Mutations in an antibody Fv against translation initiation factor IF-1

The target is translation initiation factor IF-1: MAKEELLEFPGTVSELLPNATFRVKLENDHEIIAHTAGKMRKNRIRVLAGDKVLVEMTPYDLTKGRITYRFK

The starting Fv, numbered sequentially along each chain: VH: QVQLVQSGAEVKKPGSSVKVSCKASGYTFSTYQISWVRQAPGQGLEYLGYIRPILGITNYNEKFKGRVTITADKSTSTAYMELSSLRSEDTAVYYCARIPSLHRNSNQEVVWGQGTMVTVSS VL: DVVMTQSPLSLPVTLGQPASISCRSSQSLLLYDGDNVLNWFQQRPGQSPRRLIYKGSNRASGVPDRFSGSGSGTDFTLKISRVEAEDVGVYYCMQNLYWPYTFGQGTKLEIK

A model of the two together, with the target as the first chain:
Amino acid sequence: MAKEELLEFPGTVSELLPNATFRVKLENDHEIIAHTAGKMRKNRIRVLAGDKVLVEMTPYDLTKGRITYRFK
Amino acid sequence: QVQLVQSGAEVKKPGSSVKVSCKASGYTFSTYQISWVRQAPGQGLEYLGYIRPILGITNYNEKFKGRVTITADKSTSTAYMELSSLRSEDTAVYYCARIPSLHRNSNQEVVWGQGTMVTVSS
Amino acid sequence: DVVMTQSPLSLPVTLGQPASISCRSSQSLLLYDGDNVLNWFQQRPGQSPRRLIYKGSNRASGVPDRFSGSGSGTDFTLKISRVEAEDVGVYYCMQNLYWPYTFGQGTKLEIK
């Protein structure tokens, strides 16, 4: 449905995981598993443990997300 | 249609607290960020903080050093902002607003409440 | 904190003439995908703010096409091609990329 709202959260990468996935901790101690967005990979944006990021999630699965931005 | 309706004006003494409510309607309350912004008389806009109700995530401007508490009640679609240890410089109009996030949702409608005047005087 | 600096702070304009407001950010607001995280708000006297521009150059719904935004990175401009009486008010740029989110000082537009 085109009207679904995607959620966007700041978080901190706590751990690099296999298969280009990342554990990201949100401010409420909620943890998710995320992949980087295709545009980040296209622009060669590397994500490391400790990096501050933005994560995109759906309201239907609050355990998984997509890293869409890395802060300085 | 999206609407944010705030509680009425308040007159407070220094050292007390104020709690402003912001009732939302016309959209799915839990999935949108609610922001709080204030404006002292004749001054510009200053961001206090926000809440993302779906996970209860809050973020506060450090300038206020723990004097601000933002909460939400999903069952009533109402957000609250409480400012403690009030000072005369806290006299301002306090707004709640639904301001979209920077990426996917940035084109969504921005909606502001009508504002709540809080006057701090002895 | 990211500092947003507007110029001018006071802008008297003759009806029907163009107006231009500058906003400078102490850090780049440009994302790697080409989007800028910069908003322009209008606050008419006695009213709540309303958003005019998002992502630096996109007009919000219901905003007249005489309003336009341009710029990228650290330097942004809001233009009004022909000022009307209803445009009186204070204009703010705002960044919402880096917490805490910050506004410019405001530019008061007046009809002279």
């Amino acid at each position: 449905m085109a009207k679904e709202e995607l959620l966007e959260f700041p978080g901190t990468v706590s751990e690099l995981l296999p298969n280009a996935t990342f554990r990201v901790k949100l401010e409420n101690d909620h943890e998710i598993i995320a992949h980087t967005a295709g545009k980040m990979r296209k622009n060669r944006i590397r994500v490391l443990a400790g990096d501050k990021v933005l994560v995109e999630m759906t309201p239907y699965d609050l355990t998984k997300g997509r890293i869409t931005y890395r802060f300085k | 249609q999206v609407q944010l309706v705030q509680s009425g004006a308040e007159v407070k003494k220094p050292g007390s607290s104020v709690k402003v409510s912001c009732k939302a309607s016309g959209y799915t309350f839990s999935t949108y960020q609610i922001s709080w912004v204030r404006q002292a008389p004749g001054q510009g806009l200053e961001y206090l903080g926000y809440i993302r109700p779906i996970l209860g995530i809050t973020n506060y401007n450090e300038k206020f050093k723990g004097r601000v508490t933002i909460t939400a009640d999903k069952s009533t679609s109402t957000a609250y902002m409480e400012l403690s240890s009030l000072r005369s410089e806290d006299t301002a109009v306090y707004y709640c607003a639904r301001i979209p996030s920077l990426h996917r949702n940035s084109n969504q409608e921005v909606v502001w409440g009508q504002g709540t005047m809080v006057t701090v005087s002895s | 904190d990211v500092v947003m600096t507007q110029s001018p702070l006071s802008l008297p304009v003759t009806l029907g003439q163009p107006a231009s407001i500058s906003c400078r950010s102490s850090q780049s607001l440009l994302l790697y995908d080409g989007d800028n995280v910069l908003n322009w708000f209008q606050q008419r006297p006695g009213q709540s703010p309303r958003r005019l521009i998002y992502k630096g150059s996109n007009r919000a719904s219901g905003v007249p096409d005489r309003f336009s935004g341009s710029g990228s990175g650290t330097d942004f401009t809001l233009k009004i091609s022909r000022v009307e009486a209803e445009d009186v008010g204070v204009y703010y740029c705002m960044q919402n990329l880096y917490w805490p989110y910050t506004f410019g000082q405001g530019t008061k537009l007046e009809i002279k």

All structures and outcomes here come from computational prediction, and none is measured in an experiment.

The first step makes the mutation light Y32N in the starting design, our initial incumbent. Light Tyr32 lies against target Lys39, Met40, Asn43, Ile45, Thr68 and Tyr69, and hydrogen bonds to the Thr68 backbone. Set against the incumbent, the variant is predicted to bind about the same. The asparagine touches target Ile45 and bonds through its backbone to target Asn43. The ring's broad contact seems dispensable in this background, but a tie leaves the incumbent in place.

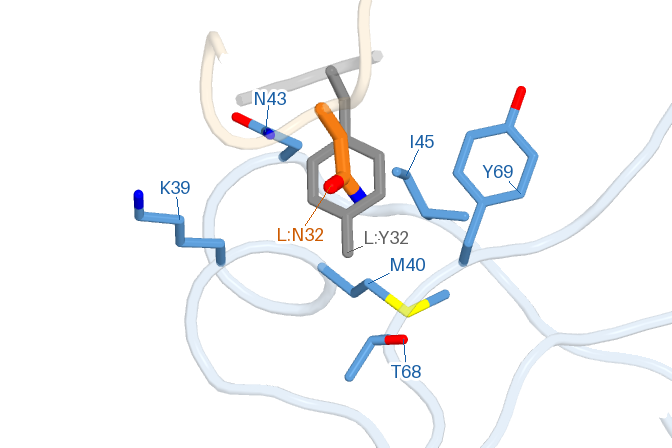
Light Y32N, with the old side chain gray, the new one orange and target residues, including Asn43, Ile45 and Tyr69, blue. Here and below, any dashes link polar atoms that lie close in one sampled model; the text counts only contacts that most of the models share.

Heavy T31N replaces a threonine that only grazes target Leu7 and Pro59. With it, the Fv is expected to bind much as before. The asparagine hydrogen bonds to target Glu5 and rests on Pro59, though the new bond may only repay the cost of displacing water. The threonine stays.

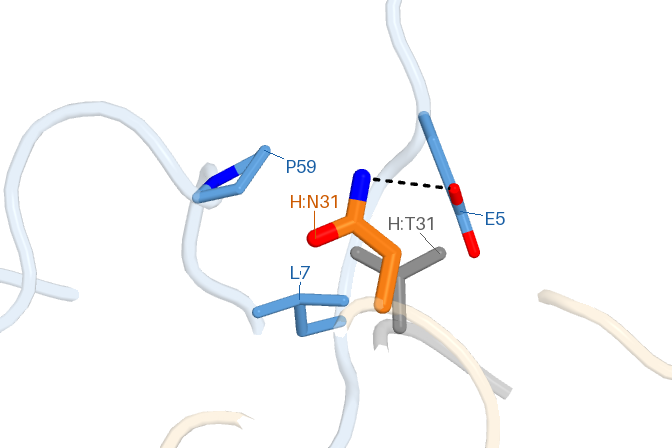
Heavy T31N beside target Glu5, Leu7 and Pro59.

Heavy S101F puts a ring in CDR-H3 where serine touches target Glu8. In the model, the Fv appears to bind just as tightly. The phenylalanine spreads across target Glu8, Phe9, Pro10 and Leu54, while heavy Leu102 loses its backbone hydrogen bond to Glu8. Gain and loss may cancel, and the mutation is set aside.

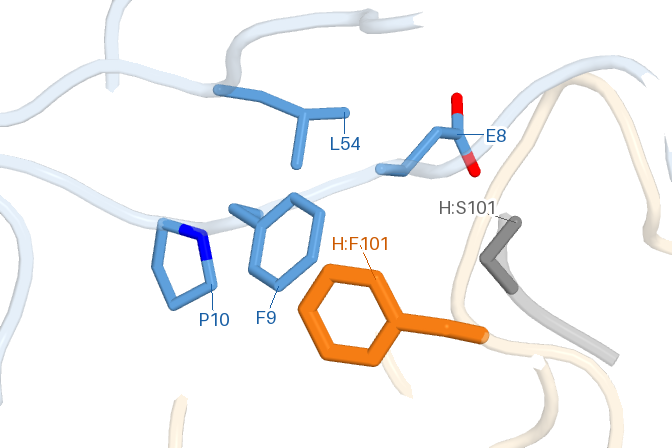
Heavy S101F with target Glu8, Phe9, Pro10 and Leu54.

Heavy I54F enlarges a CDR-H2 isoleucine that sits against target Leu7, Pro59 and Leu62. The variant behaves in the prediction as a compromised binder. It cannot be placed reliably on the target, so no contacts explain the result, although this nonpolar patch may lack room for a rigid ring. The isoleucine is retained.

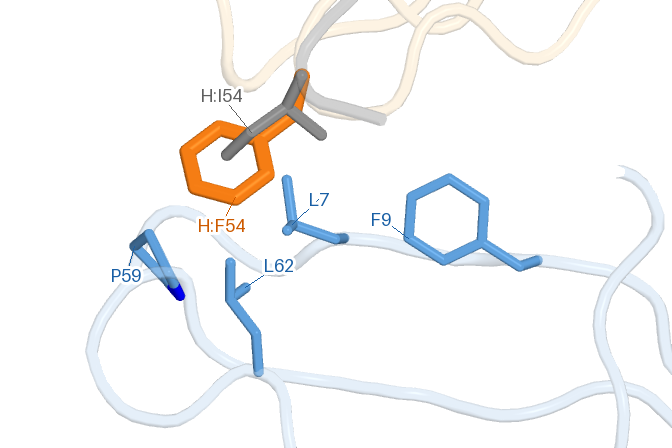
Heavy I54F near target Leu7, Pro59 and Leu62.

Heavy N105D changes an asparagine that hydrogen bonds to the backbone of target Leu6. Variant and incumbent are computed to bind about equally. The aspartate finds no consistent partner on the target, which suggests that the original bond contributes little. The incumbent stands.

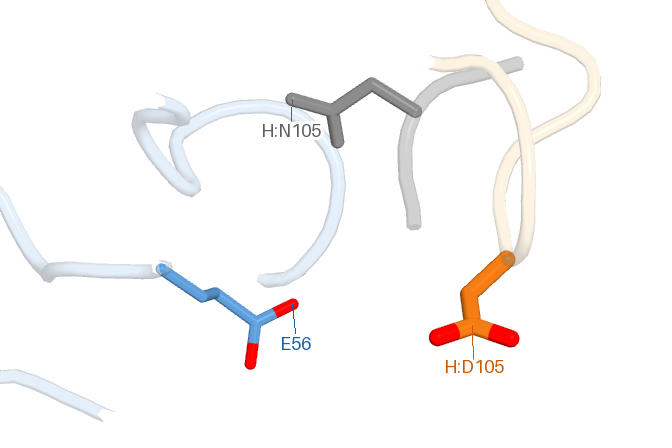
Heavy N105D near target Glu56, with the old binder overlaid on the new pose.

Light Y32D returns to the tyrosine that lies among target Met40, Ile45, Tyr69 and their neighbours. By the prediction, this Fv may well bind just as before. The aspartate touches only target Ile45, while heavy Ser101 slips from target Glu8 and light Leu97 from target Tyr69. The contacts do not explain why these losses are tolerated. The tyrosine stays.

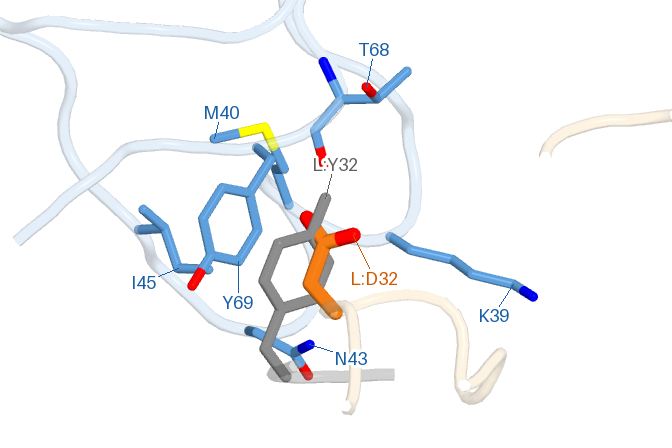
Light Y32D among target Lys39, Met40, Asn43, Ile45, Thr68 and Tyr69.

Heavy L102A trims a CDR-H3 leucine that contacts target Glu8 and Leu54 and bonds to Glu8 through its backbone. The modelled Fv appears to bind more tightly. The alanine keeps only the contact with target Glu8, without the bond. Elsewhere, heavy Ile54 parts from target Leu62, heavy Ser101 from target Glu8, and light Tyr32 from target Lys39. Lost contacts cannot account for a gain, but a smaller side chain may let the loop settle with less strain. This variant becomes the incumbent.

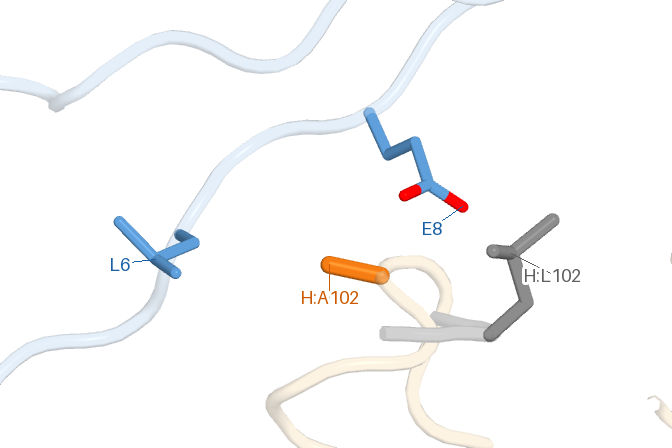
Heavy L102A beside target Leu6 and Glu8, with the old binder overlaid on the new pose.

Heavy S101Y replaces a serine that now only brushes target Glu8. The variant comes out as a poorer predicted binder. The tyrosine reaches target Glu8, Pro10 and Leu54. Heavy Ile54 and Ile57 pick up target Leu62 and Glu27 respectively, while light Leu97 loses target Tyr69. Neither ring tried here helps, so the extra contact probably carries a cost in fit. The difference from phenylalanine could reflect either the hydroxyl or the new neighbour, heavy Ala102. The serine remains.

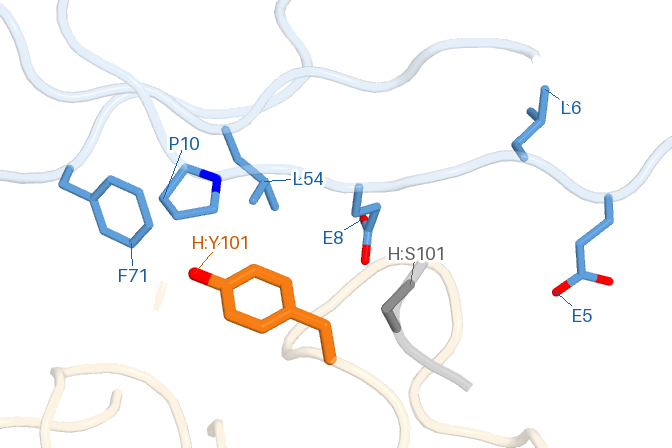
Heavy S101Y with target residues including Glu8, Pro10 and Leu54.

Light L97Y alters a CDR-L3 leucine that leans on the rings of target Tyr69 and Phe71. Against the incumbent, the variant is predicted to bind far more weakly. Its position on the target is too uncertain to show new contacts. A larger, more polar side chain might fit badly against these rings, and the mutation is dropped.

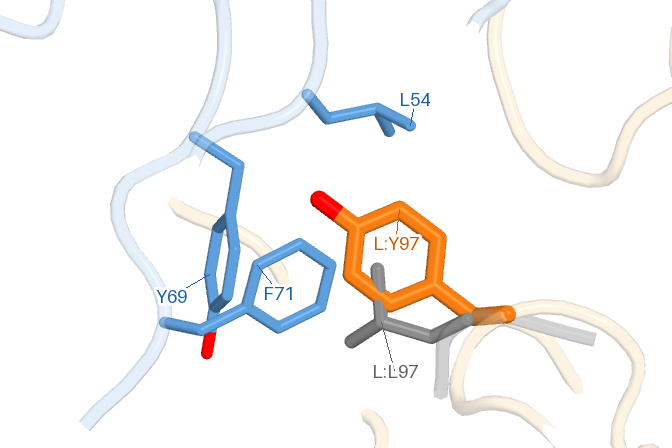
Light L97Y near target Leu54, Tyr69 and Phe71.

Heavy R52A removes a long, charged CDR-H2 side chain that lies against target Leu7 and Phe9. With it, the Fv is expected to bind far more avidly. The alanine still touches target Phe9. Heavy Thr31 settles on target Pro59, heavy Ile54 trades target Leu7 for Leu62, and light Tyr32 meets target Thr68. Burying a charge against a nonpolar surface is costly, so removing the arginine plausibly relieves both that cost and some crowding. The mutation joins heavy L102A in the incumbent.

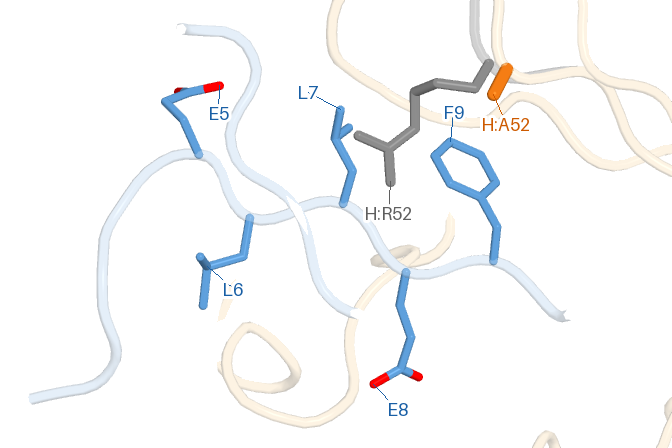
Heavy R52A alongside the target stretch from Glu5 to Phe9.

Light L30V shortens a leucine that makes only glancing contact with target Tyr69. In the model, the Fv appears to hold the target just as tightly. The valine is equally peripheral. A backbone hydrogen bond to target Asn28 passes from heavy Leu55 to heavy Gly56, and light Tyr32 no longer rests on target Thr68, apparently at little net cost. The leucine is kept.

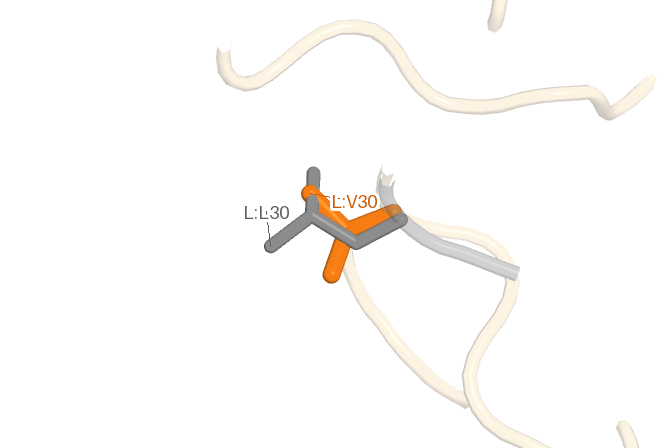
Light L30V, with no target residue near enough to be drawn.

Heavy T31H changes the threonine that now rests on target Pro59. The variant behaves in the prediction as an improved binder. The histidine hydrogen bonds to target Glu5 and lies against Glu5, Pro59 and Tyr60. Heavy Ser101 and Gln108 also gain bonds to the target backbone, at Glu8 and Glu4 respectively. Asparagine reaches target Glu5 without benefit in the starting design, so the ring's wider contact may be what matters, though the backgrounds differ. The histidine is carried forward.

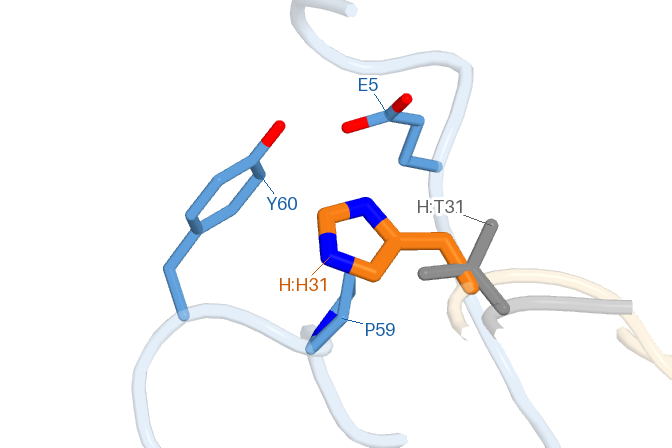
Heavy T31H with target Glu5, Pro59 and Tyr60.

Light Y32F takes the hydroxyl from a tyrosine that now touches target Met40, Ile45 and Tyr69 and bonds to the backbone of target Arg70. Compared with the incumbent, the variant is computed to bind more weakly. The phenylalanine keeps the ring contacts but lacks the bond. Since asparagine and aspartate are tolerated in the starting design, the site may favor a polar group, or the bond may matter only in the present arrangement. The tyrosine stays.

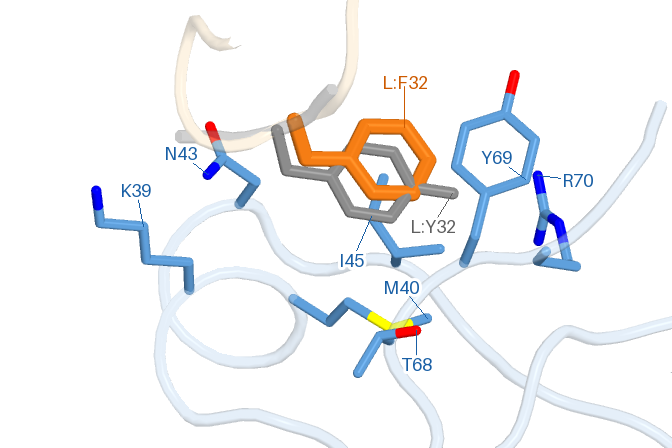
Light Y32F among target residues including Met40, Ile45, Tyr69 and Arg70.

Light L30N puts a polar side chain in place of the leucine at the edge of target Tyr69. By the prediction, the Fv may well bind as it did before. The asparagine also just skims that ring, probably too lightly for its polarity to matter. The incumbent is unchanged.

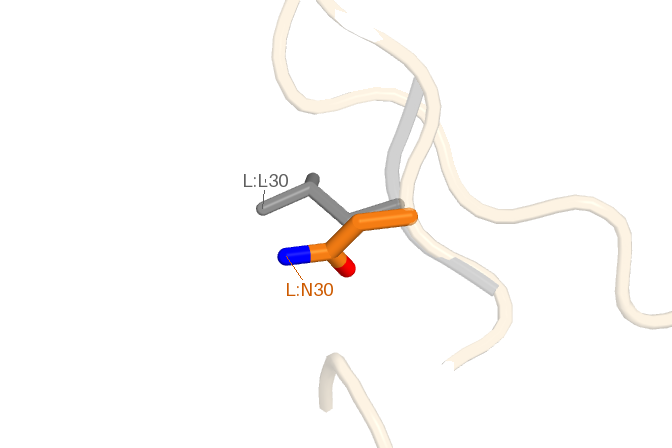
Light L30N, with no target residue within drawing range.

Light L97W brings a bulky indole to the position where leucine meets target Tyr69 and Phe71. The modelled Fv appears to bind less tightly. The tryptophan keeps target Tyr69 but exchanges Phe71 for Leu54. Light Tyr32 gains target Asn43 and shifts its bond from the backbone of target Arg70 to that of Thr68. Hydrogen bonds from light Tyr98 to target Tyr69 and from heavy Ser101 to target Glu8 disappear. Together with the tyrosine result, this suggests that large rings here disturb the surrounding fit. The leucine remains.

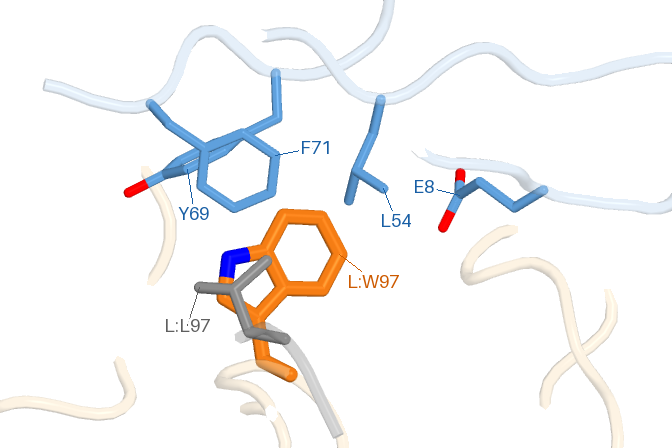
Light L97W with target Glu8, Leu54, Tyr69 and Phe71.

Heavy L55T swaps a leucine touching target His30 and Leu62 for a smaller, polar residue. The variant behaves in the prediction as the incumbent's equal. The threonine keeps target Leu62 and bonds through its backbone to target His30, which heavy Ile57 now also contacts. These additions may offset the lost nonpolar surface. The mutation is not adopted.

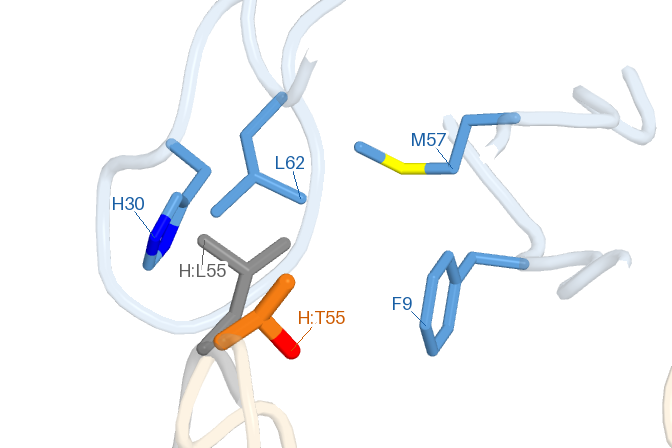
Heavy L55T near target Phe9, His30, Met57 and Leu62.

Light L30A cuts back the leucine that grazes target Tyr69. Variant and incumbent are predicted to bind about the same. The alanine hardly reaches the target either, in keeping with a position that seems indifferent to its side chain. Light Asp33 gains a salt bridge to target Lys39 without evident benefit, and the incumbent stands.

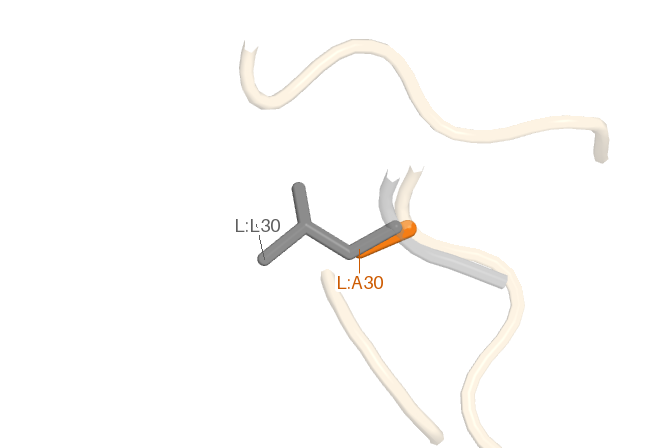
Light L30A, with no target residue close enough to show.

The best design overall carries heavy T31H+R52A+L102A and is predicted to bind far more tightly than the start, with a confidently modelled interface. Its sequence is: VH: QVQLVQSGAEVKKPGSSVKVSCKASGYTFSHYQISWVRQAPGQGLEYLGYIAPILGITNYNEKFKGRVTITADKSTSTAYMELSSLRSEDTAVYYCARIPSAHRNSNQEVVWGQGTMVTVSS VL: DVVMTQSPLSLPVTLGQPASISCRSSQSLLLYDGDNVLNWFQQRPGQSPRRLIYKGSNRASGVPDRFSGSGSGTDFTLKISRVEAEDVGVYYCMQNLYWPYTFGQGTKLEIK

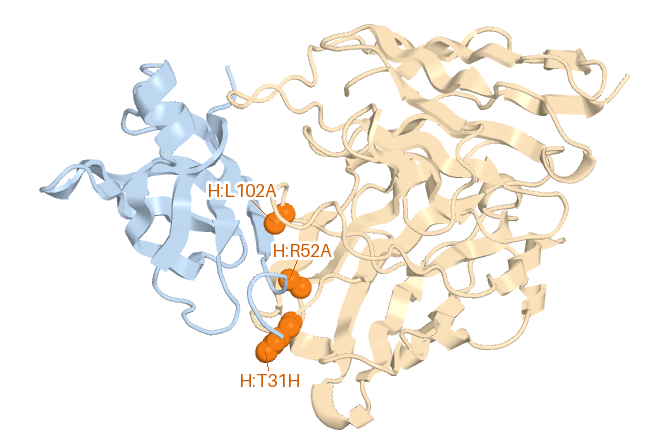
The whole final complex, with the target pale blue, the Fv pale orange and the side chains that differ from the start as orange spheres.

For this target, the predictions favor compact nonpolar side chains in CDR-H2. Alanine is much preferred to arginine at heavy 52, facing target Phe9. Beside it, heavy Ile54 covers target Pro59 and Leu62, and heavy Ile57 covers target Phe9, Leu26 and Glu27. At heavy 31 they favor histidine, which can bond to target Glu5 while lying against Pro59 and Tyr60. In CDR-H3 they favor the small heavy Ser101 and Ala102 along target Leu6 to Glu8. Heavy Arg104 forms a salt bridge with target Glu56, though no step tests its value.

On the light chain, the predictions favor leucine at 97, against target Tyr69 and Phe71, and, in the final setting, a tyrosine at 32 that keeps its hydroxyl for the backbone of target Arg70. The substitutions tried at light 30, heavy 55 and heavy 105 make little difference. The main thing to avoid is added aromatic bulk: phenylalanine at heavy 54, tyrosine at heavy 101, and tryptophan or especially tyrosine at light 97 all weaken predicted binding.